Mutating an antibody Fv against a pentapeptide repeat protein

The target, a pentapeptide repeat-containing protein from Actinomycetes, had this sequence: MIDLPGATRKSFAGLDLRHATLDRRFFKLCDFRGADLRGASLRGVSFGGCDLREADLRDTDLSYATFGPVRTHDPSFGRTDVTGALWQGAVLRGVTAEDVVGWPHEAAM

The starting antibody, numbered sequentially along each chain, was: VH: QVQLVQSGAEVKKPGSSVKVSCKASGGSFGDSAFIWVRQAPGQGLEWMGRIYPRNGNTNYAQKFQGRVTITADKSTTTAYMELSSLRSEDTAVYYCARGNLGSDHLAFEDWGQGTLVTVSS VL: DIQMTQSPSTLSASVGDRVTITCRASQSIDDNLAWYQQKPGKAPKLLIYKASNLQSGVPSRFSGSGSGTEFTLTISSLQPDDFATYYCQQAYSYPKTFGQGTKLEIK

The predicted pose of the binder on its target:
Amino acid sequence: MIDLPGATRKSFAGLDLRHATLDRRFFKLCDFRGADLRGASLRGVSFGGCDLREADLRDTDLSYATFGPVRTHDPSFGRTDVTGALWQGAVLRGVTAEDVVGWPHEAAM
Amino acid sequence: QVQLVQSGAEVKKPGSSVKVSCKASGGSFGDSAFIWVRQAPGQGLEWMGRIYPRNGNTNYAQKFQGRVTITADKSTTTAYMELSSLRSEDTAVYYCARGNLGSDHLAFEDWGQGTLVTVSS
Amino acid sequence: DIQMTQSPSTLSASVGDRVTITCRASQSIDDNLAWYQQKPGKAPKLLIYKASNLQSGVPSRFSGSGSGTEFTLTISSLQPDDFATYYCQQAYSYPKTFGQGTKLEIK
């Protein structure tokens, strides 16, 4: 079982994080591009300005997770981007998504 | 300047399988996304599936789920597509293509030359 | 799946013409659209990514525009080398579907 602390400006791109436990962790400006998170526990996790493009979030528990921006000096950064992410089977109860690029239509209210 | 070289044309009988290779050179194999796309004679492009070699993660179009397997071998920098239970409708040119992970998915800027697979009795 | 519909299916034009090909998505894809050119017997070639960004090495007579559900590819002054089939592809969600293609023919 993988258990990661929160991080700032760290790359997890392309990593195998299946079934990881990341509950209530804070990730700020982290890179999760193409990461495999299938079956991970992400309850109450915070993704602030994270790059989640192409991440596999299938069968995750994202209950009460927050996806949102952070303020940066570079106006081209600071938004969480989930374009191309896979969501089938994800639990999205109570999720907050603010100013997120690529938010999937099936996850929208 | 990534180059993708595919295996040669194949003639197959219905019910058999085909495995097409796509050898990559000139780029980082582990930072790539590889897709497989087919084109039946006189028809358009059809997306089949994708692999990230770094973690082995795949996604397949529902139409091919259960018949297609896409794999990658980092030691030979080669991606593979295997299609089973072949039918005459699977006669097509099969392309591999490569893009950089997370590059706004620039779509796929590097393409193999294509592999004709003919399925006939 | 997100359906991509191109129009027209076939376009006849003369060298020097301005031509426009459209692509419509069945739901919003923001700006996540690519355009490809394919000549007979050849693999597709990327022209435009993220709706409006010209791929390196592509002539400036090609341009793309649009967001949401409607997108266009424009060739400002058609050249002999531009007679080909053009495909759009959405990159918003899996499966990353293609349009059915637009064949551009010499008039």
């Amino acid at each position: 079982m993988i258990d990661l602390p929160g991080a700032t400006r760290k790359s997890f791109a392309g990593l195998d994080l299946r079934h990881a436990t990341l509950d209530r962790r804070f990730f700020k400006l982290c890179d999760f591009r193409g990461a495999d998170l299938r079956g991970a526990s992400l309850r109450g996790v915070s993704f602030g300005g994270c790059d989640l493009r192409e991440a596999d979030l299938r069968d995750t528990d994202l209950s009460y997770a927050t996806f949102g921006p952070v303020r940066t000096h570079d106006p081209s950064f600071g938004r969480t981007d989930v374009t191309g992410a896979l969501w089938q089977g994800a639990v999205l109860r109570g999720v907050t998504a603010e100013d997120v690029v690529g938010w999937p239509h099936e996850a929208a209210m | 300047q990534v180059q993708l070289v595919q295996s040669g044309a194949e003639v197959k009988k219905p019910g058999s399988s085909v495995k097409v290779s796509c050898k990559a050179s000139g780029g980082s194999f582990g930072d790539s996304a590889f897709i497989w796309v087919r084109q039946a004679p006189g028809q358009g492009l059809e997306w089949m599936g994708r692999i990230y070699p770094r973690n082995g993660n795949t996604n397949y179009a529902q139409k091919f789920q259960g018949r297609v397997t896409i794999t990658a071998d980092k030691s030979t920098t080669t991606a593979y597509m295997e299609l089973s239970s072949l039918r005459s409708e699977d006669t097509a040119v099969y392309y591999c293509a490569r893009g950089n992970l997370g590059s706004d998915h620039l779509a796929f800027e590097d393409w193999g030359q294509g592999t004709l697979v003919t399925v006939s009795s | 799946d997100i359906q991509m519909t191109q129009s027209p299916s076939t376009l006849s034009a003369s060298v020097g013409d301005r031509v426009t090909i459209t692509c419509r998505a069945s739901q919003s894809i923001d700006d996540n659209l690519a355009w490809y050119q394919q000549k007979p017997g050849k693999a597709p070639k990327l022209l435009i990514y993220k709706a409006s960004n010209l791929q390196s090495g592509v002539p400036s007579r090609f341009s793309g525009s649009g967001s949401g559900t409607e997108f266009t590819l424009t060739i400002s002054s058609l050249q002999p080398d531009d007679f080909a089939t053009y495909y759009c592809q959405q990159a918003y969600s899996y499966p990353k579907t293609f349009g059915q293609g637009t064949k551009l023919e010499i008039k």

The site lay in the target's loops, where charged residues such as Arg33, Asp36, Glu54 and Asp56 mixed with glycines and Leu86. The antibody met it mainly through heavy CDR-H2, heavy CDR-H3 and light CDR-L3. All structures and outcomes here came from computation, not experiment.

Step 1. Asparagine in place of heavy Leu101, with glycine in place of light Asp30, was predicted to destabilize the complex greatly. Leu101, in CDR-H3, had packed against target Arg33 and hydrogen-bonded to it through the backbone, while Asp30, in CDR-L1, only grazed target Gly102. The variant could not be placed reliably on the target. Losing the leucine's nonpolar surface was a plausible cause, but the mutations were not separated. The starting antibody remained the current lead.

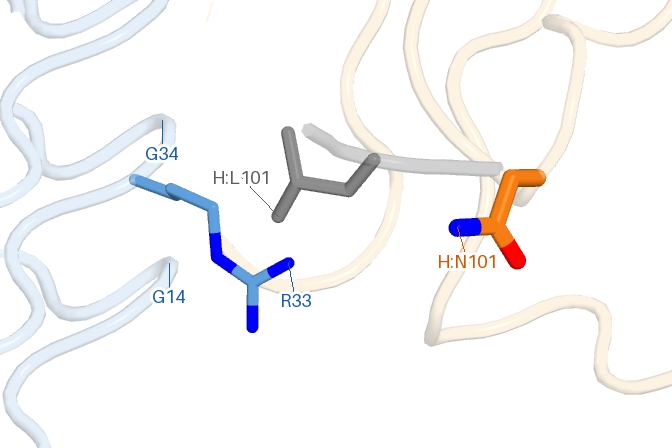
Asparagine (orange) in place of heavy Leu101 (gray), overlaid on the earlier pose beside target Gly14, Arg33 and Gly34 (blue). Throughout, dashed lines are the polar contacts of just the one model drawn; the text follows the consensus of the predictions, so the two can differ.

Step 2. For asparagine in place of both heavy Ser103 and light Asp30, the computed verdict was a severely impaired binder. Ser103, in CDR-H3, had only brushed target Arg53, as Asp30 had target Gly102. Such faint contacts did not explain why no dependable pose emerged. Both mutations were dropped.

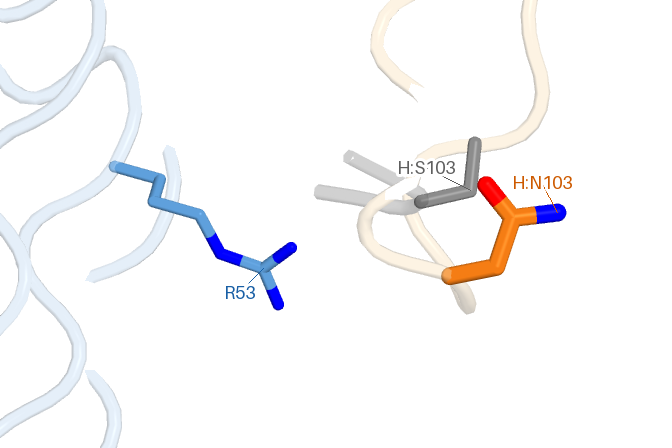
Asparagine in place of heavy Ser103, overlaid on the earlier pose near target Arg53.

Step 3. Introduced into the current lead, asparagine in place of light Ala91 produced a large predicted loss in binding. This CDR-L3 alanine had made only glancing contact with target Thr83, yet the variant found no convincing pose. A larger, polar side chain may have crowded the loop, whose Tyr92, Tyr94 and Lys96 all engaged the target. Alanine stayed.

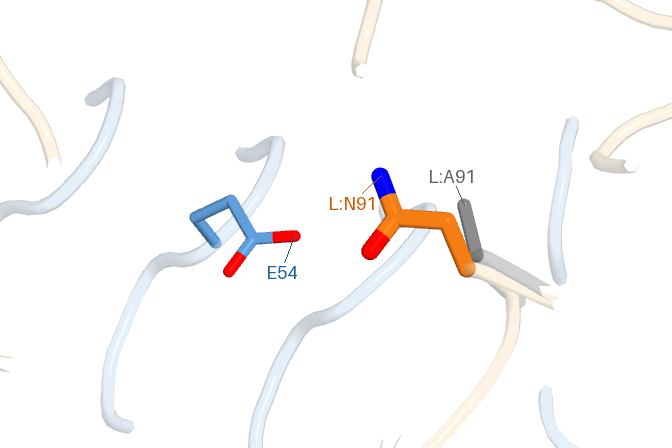
Asparagine in place of light Ala91, overlaid on the earlier pose near target Glu54.

Step 4. All told, the variant with serine in place of heavy Asn57 and glutamate in place of heavy Leu106 was expected to bind far more weakly. Asn57, in CDR-H2, had hydrogen-bonded to target Asp36 and Asp56, whereas Leu106, in CDR-H3, had no lasting target contact. The variant's placement was uncertain. Serine may have been too short to reach the aspartates, or the added charge may have disturbed CDR-H3. Neither mutation was kept.

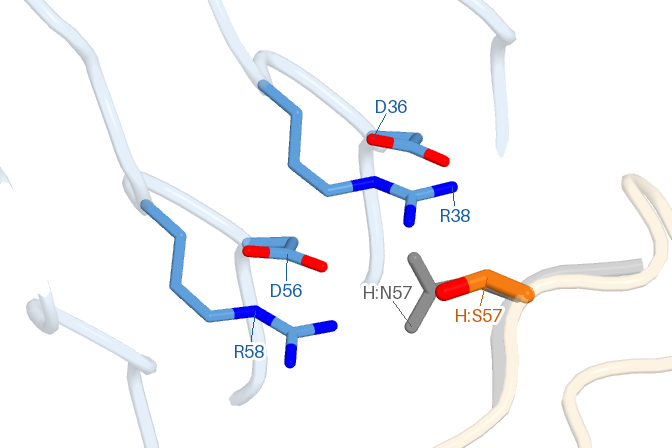
Serine in place of heavy Asn57, overlaid on the earlier pose with target Asp36, Arg38, Asp56 and Arg58.

Step 5. Arginine in place of heavy Gly102 would, on this prediction, make binding stronger. The glycine had just touched target Arg33, and the arginine made no persistent target contact, so the contacts did not account for the gain. Glycine leaves a backbone unusually flexible, and replacing it may have steadied CDR-H3. This variant became the current lead.

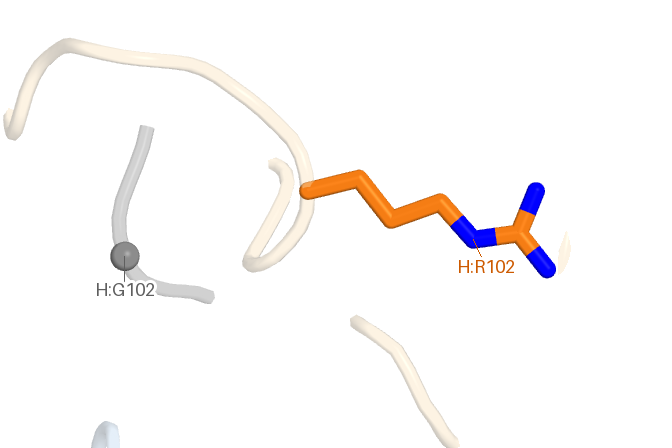
Arginine in place of heavy Gly102, with the binders superposed and no target residue near enough to draw.

Step 6. Aspartate in place of heavy Leu101 was likely, by the model, to be highly detrimental to binding. Leucine's packing and backbone hydrogen bond with target Arg33 gave way to a variant with no trustworthy pose. An acid beside an arginine might seem a natural match, but together with step 1 this suggested that the position needed nonpolar bulk. Leucine was retained.

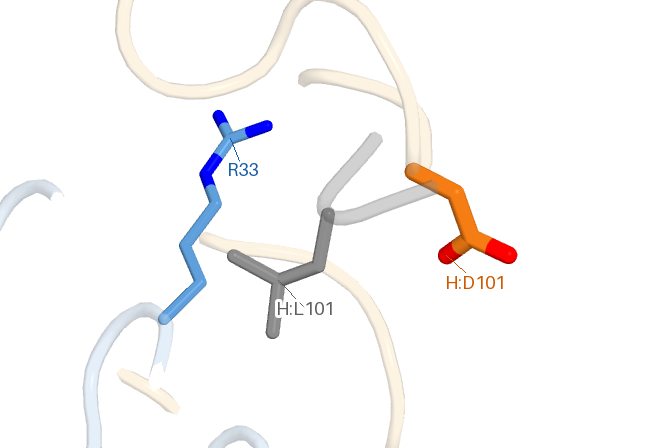
Aspartate in place of heavy Leu101, overlaid on the earlier pose beside target Arg33.

Step 7. Tryptophan in place of heavy Arg50, with arginine in place of heavy Tyr52, destabilized the modelled complex. Within CDR-H2, Trp50 packed against target Leu86, which Arg50 had only skimmed. Arg52 still rested on target Gly34 and turned the tyrosine's hydrogen bond with target Glu54 into a salt bridge. Meanwhile, heavy Asn57 traded its hydrogen bond to target Asp36 for one to target Arg38. That shift, or the loss of the ring at 52, may have outweighed the new contacts. The pair was discarded.

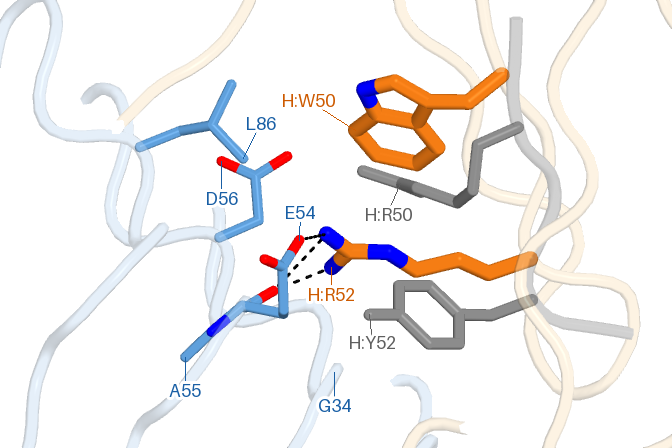
Tryptophan in place of heavy Arg50 and arginine in place of heavy Tyr52, with target Gly34, Glu54, Asp56 and Leu86.

Step 8. With isoleucine in place of heavy Phe34 and lysine in place of heavy Arg54, the predicted verdict was an improved binder. Position 34, in CDR-H1, had no steady hold on the target in either form. Lys54, in CDR-H2, did what arginine had done, hydrogen-bonding to the backbone of target Ala13 and packing on target Gly14. Elsewhere, heavy Asn55 stopped packing on target Asp36, heavy His105 lost a backbone hydrogen bond to target Arg33, and heavy Arg102 came near that same positive residue. None of this explained the gain, and neither mutation could be credited alone. Both entered the current lead.

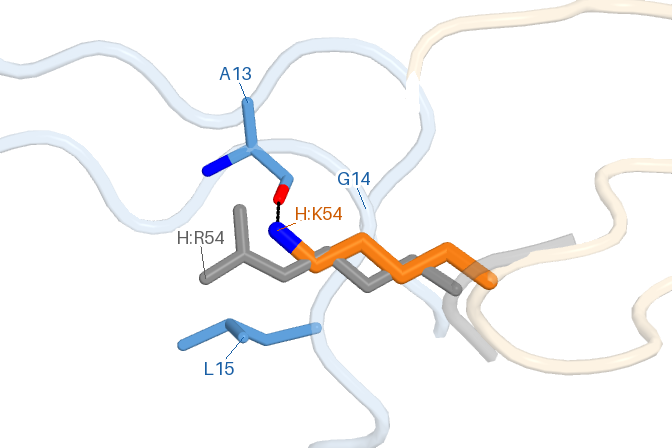
Lysine in place of heavy Arg54, beside target Ala13, Gly14 and Leu15.

Step 9. Added to the current lead, glutamate in place of heavy Ser103 produced essentially no net change in predicted binding. Ser103 by now made a backbone hydrogen bond to target Arg33. Glutamate lost it and merely grazed target Arg33 and Arg53, forming no salt bridge despite the opposite charges. Serine stayed.

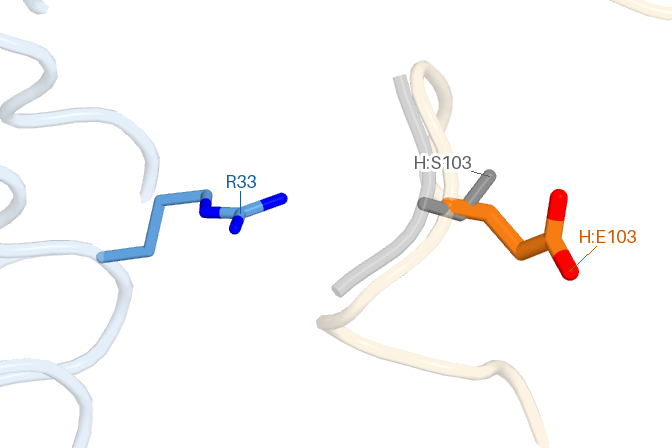
Glutamate in place of heavy Ser103, near target Arg33.

Step 10. Overall, the variant with phenylalanine in place of heavy Tyr52 was predicted to bind more strongly. The ring still packed on target Gly34 and Glu54, but the hydrogen bond to Glu54 went with the hydroxyl. Heavy Leu101 gained packing on that glutamate, while heavy Asn55 lost packing on target Asp16. The ring apparently mattered more than the hydroxyl, perhaps because light Tyr94 and Lys96 already gave the target's carboxylate polar partners. Phe52 joined the current lead.

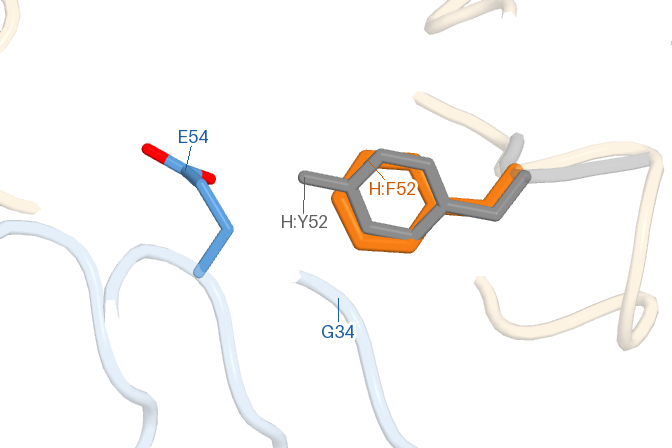
Phenylalanine in place of heavy Tyr52, beside target Gly34 and Glu54.

Step 11. Aspartate in place of heavy Asn57 would, by this calculation, make binding much weaker. Asparagine had packed against and hydrogen-bonded to target Asp36 and Asp56, and the variant had no credible pose. Aspartate has nearly the same shape, but it lacks the amide's hydrogen-bond donor and would probably be repelled by the target's acids. Asparagine was kept.

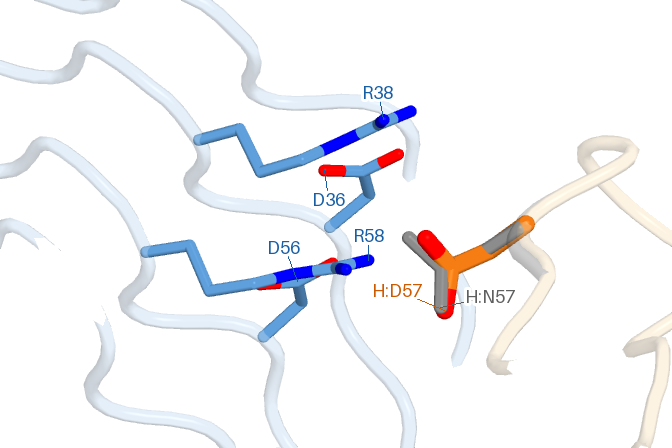
Aspartate in place of heavy Asn57, overlaid on the earlier pose with target Asp36, Arg38, Asp56 and Arg58.

Step 12. Glycine in place of heavy Ser103 was computed to be detrimental to binding. The backbone hydrogen bond to target Arg33 survived, heavy Leu101 shifted its packing from target Glu54 to Arg33, and heavy Asn55 regained target Asp16. These exchanges gave no clear explanation, although a floppier CDR-H3 would echo step 5. The current lead stood.

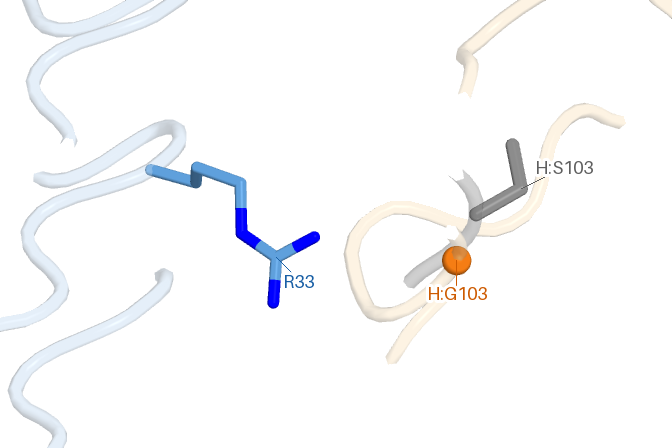
Glycine in place of heavy Ser103, near target Arg33.

Step 13. Asparagine in place of light Asp30 left the modelled complex about as stable as before. Both side chains only brushed target Val101 and Gly102, and heavy Leu101 picked up packing on target Arg33. The charge at this edge of the interface seemed unimportant. That cast suspicion on heavy Asn103 in step 2, though the lead had changed since then. The mutation was not carried forward.

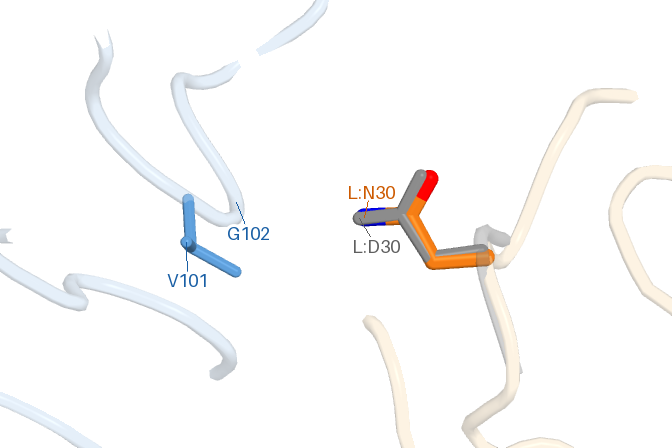
Asparagine in place of light Asp30, near target Val101 and Gly102.

Step 14. For lysine in place of heavy Arg102, the computed verdict was a roughly equivalent binder. Lysine kept the backbone hydrogen bond that Arg102 now made to target Arg33 and added a salt bridge to target Asp31, while heavy Leu101 gained packing on Arg33. However, the lysine's charge also lay close to Arg33, so attraction and repulsion may have cancelled. Arginine remained.

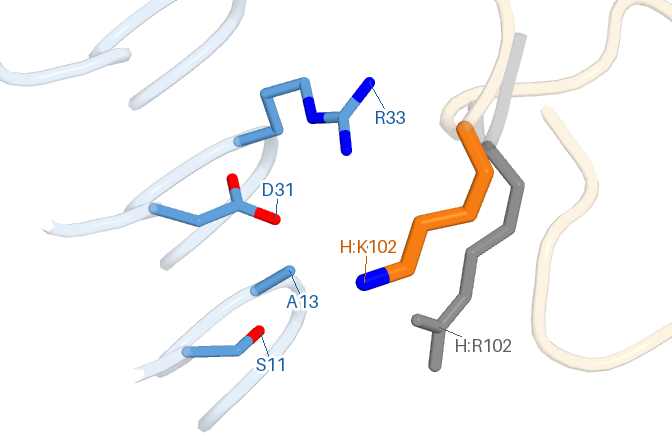
Lysine in place of heavy Arg102, with target Ser11, Ala13, Asp31 and Arg33.

Step 15. Placed in the current lead, glutamine in place of heavy Ser103 brought no appreciable change in expected binding. Like glutamate, it gave up the backbone hydrogen bond to target Arg33 and only skimmed target Arg33 and Arg53. The similar results for acid and amide suggested that charge mattered little here. Serine was retained.

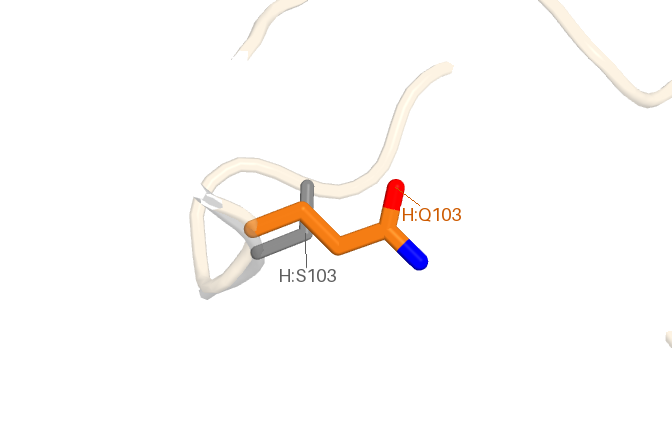
Glutamine in place of heavy Ser103, with no target residue near enough to draw.

The best design was the lead from step 10, with heavy Ile34, Phe52, Lys54 and Arg102 and an unchanged light chain. It was predicted, with a confidently modelled interface, to bind far more strongly than the starting antibody.

Its sequence was: VH: QVQLVQSGAEVKKPGSSVKVSCKASGGSFGDSAIIWVRQAPGQGLEWMGRIFPKNGNTNYAQKFQGRVTITADKSTTTAYMELSSLRSEDTAVYYCARGNLRSDHLAFEDWGQGTLVTVSS VL: DIQMTQSPSTLSASVGDRVTITCRASQSIDDNLAWYQQKPGKAPKLLIYKASNLQSGVPSRFSGSGSGTEFTLTISSLQPDDFATYYCQQAYSYPKTFGQGTKLEIK

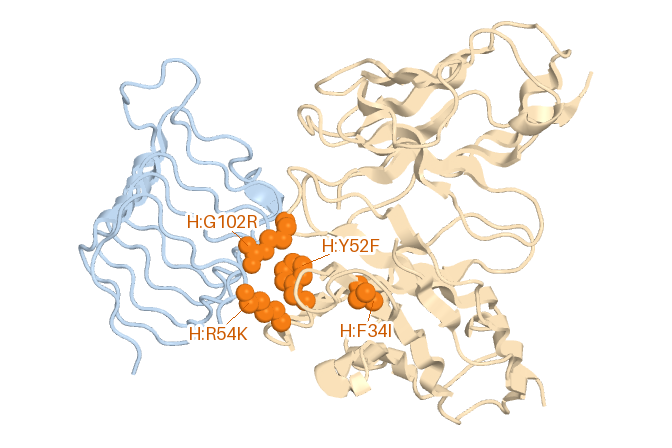
The final complex, with the target pale blue, the antibody pale orange and the side chains that differ from the start as orange spheres.

Against this target, the predictions favored a CDR-H2 with a plain aromatic ring at heavy 52, lying on target Gly34 and Glu54, and a neutral amide at heavy 57, facing target Asp36 and Asp56. Heavy Lys54 and Asn55 held the target's backbone around Ala13 and Gly14. In CDR-H3, they favored nonpolar leucine at heavy 101 and arginine or lysine at heavy 102, with the loop's backbone bonding to target Arg33 and Arg53. Serine, glutamate and glutamine served about equally at heavy 103.

On the light chain, the predictions favored keeping Ala91 small. Light Tyr92 engaged target Gly84, Trp103 and His105, and light Tyr94 and Lys96 bonded to target Glu54, though these residues were never varied. The choices to avoid were aspartate at heavy 57 or 101, glycine at heavy 102 or 103, and asparagine at light 91. Neither variant that gained a salt bridge improved predicted binding, so matching the target's charges was not enough by itself.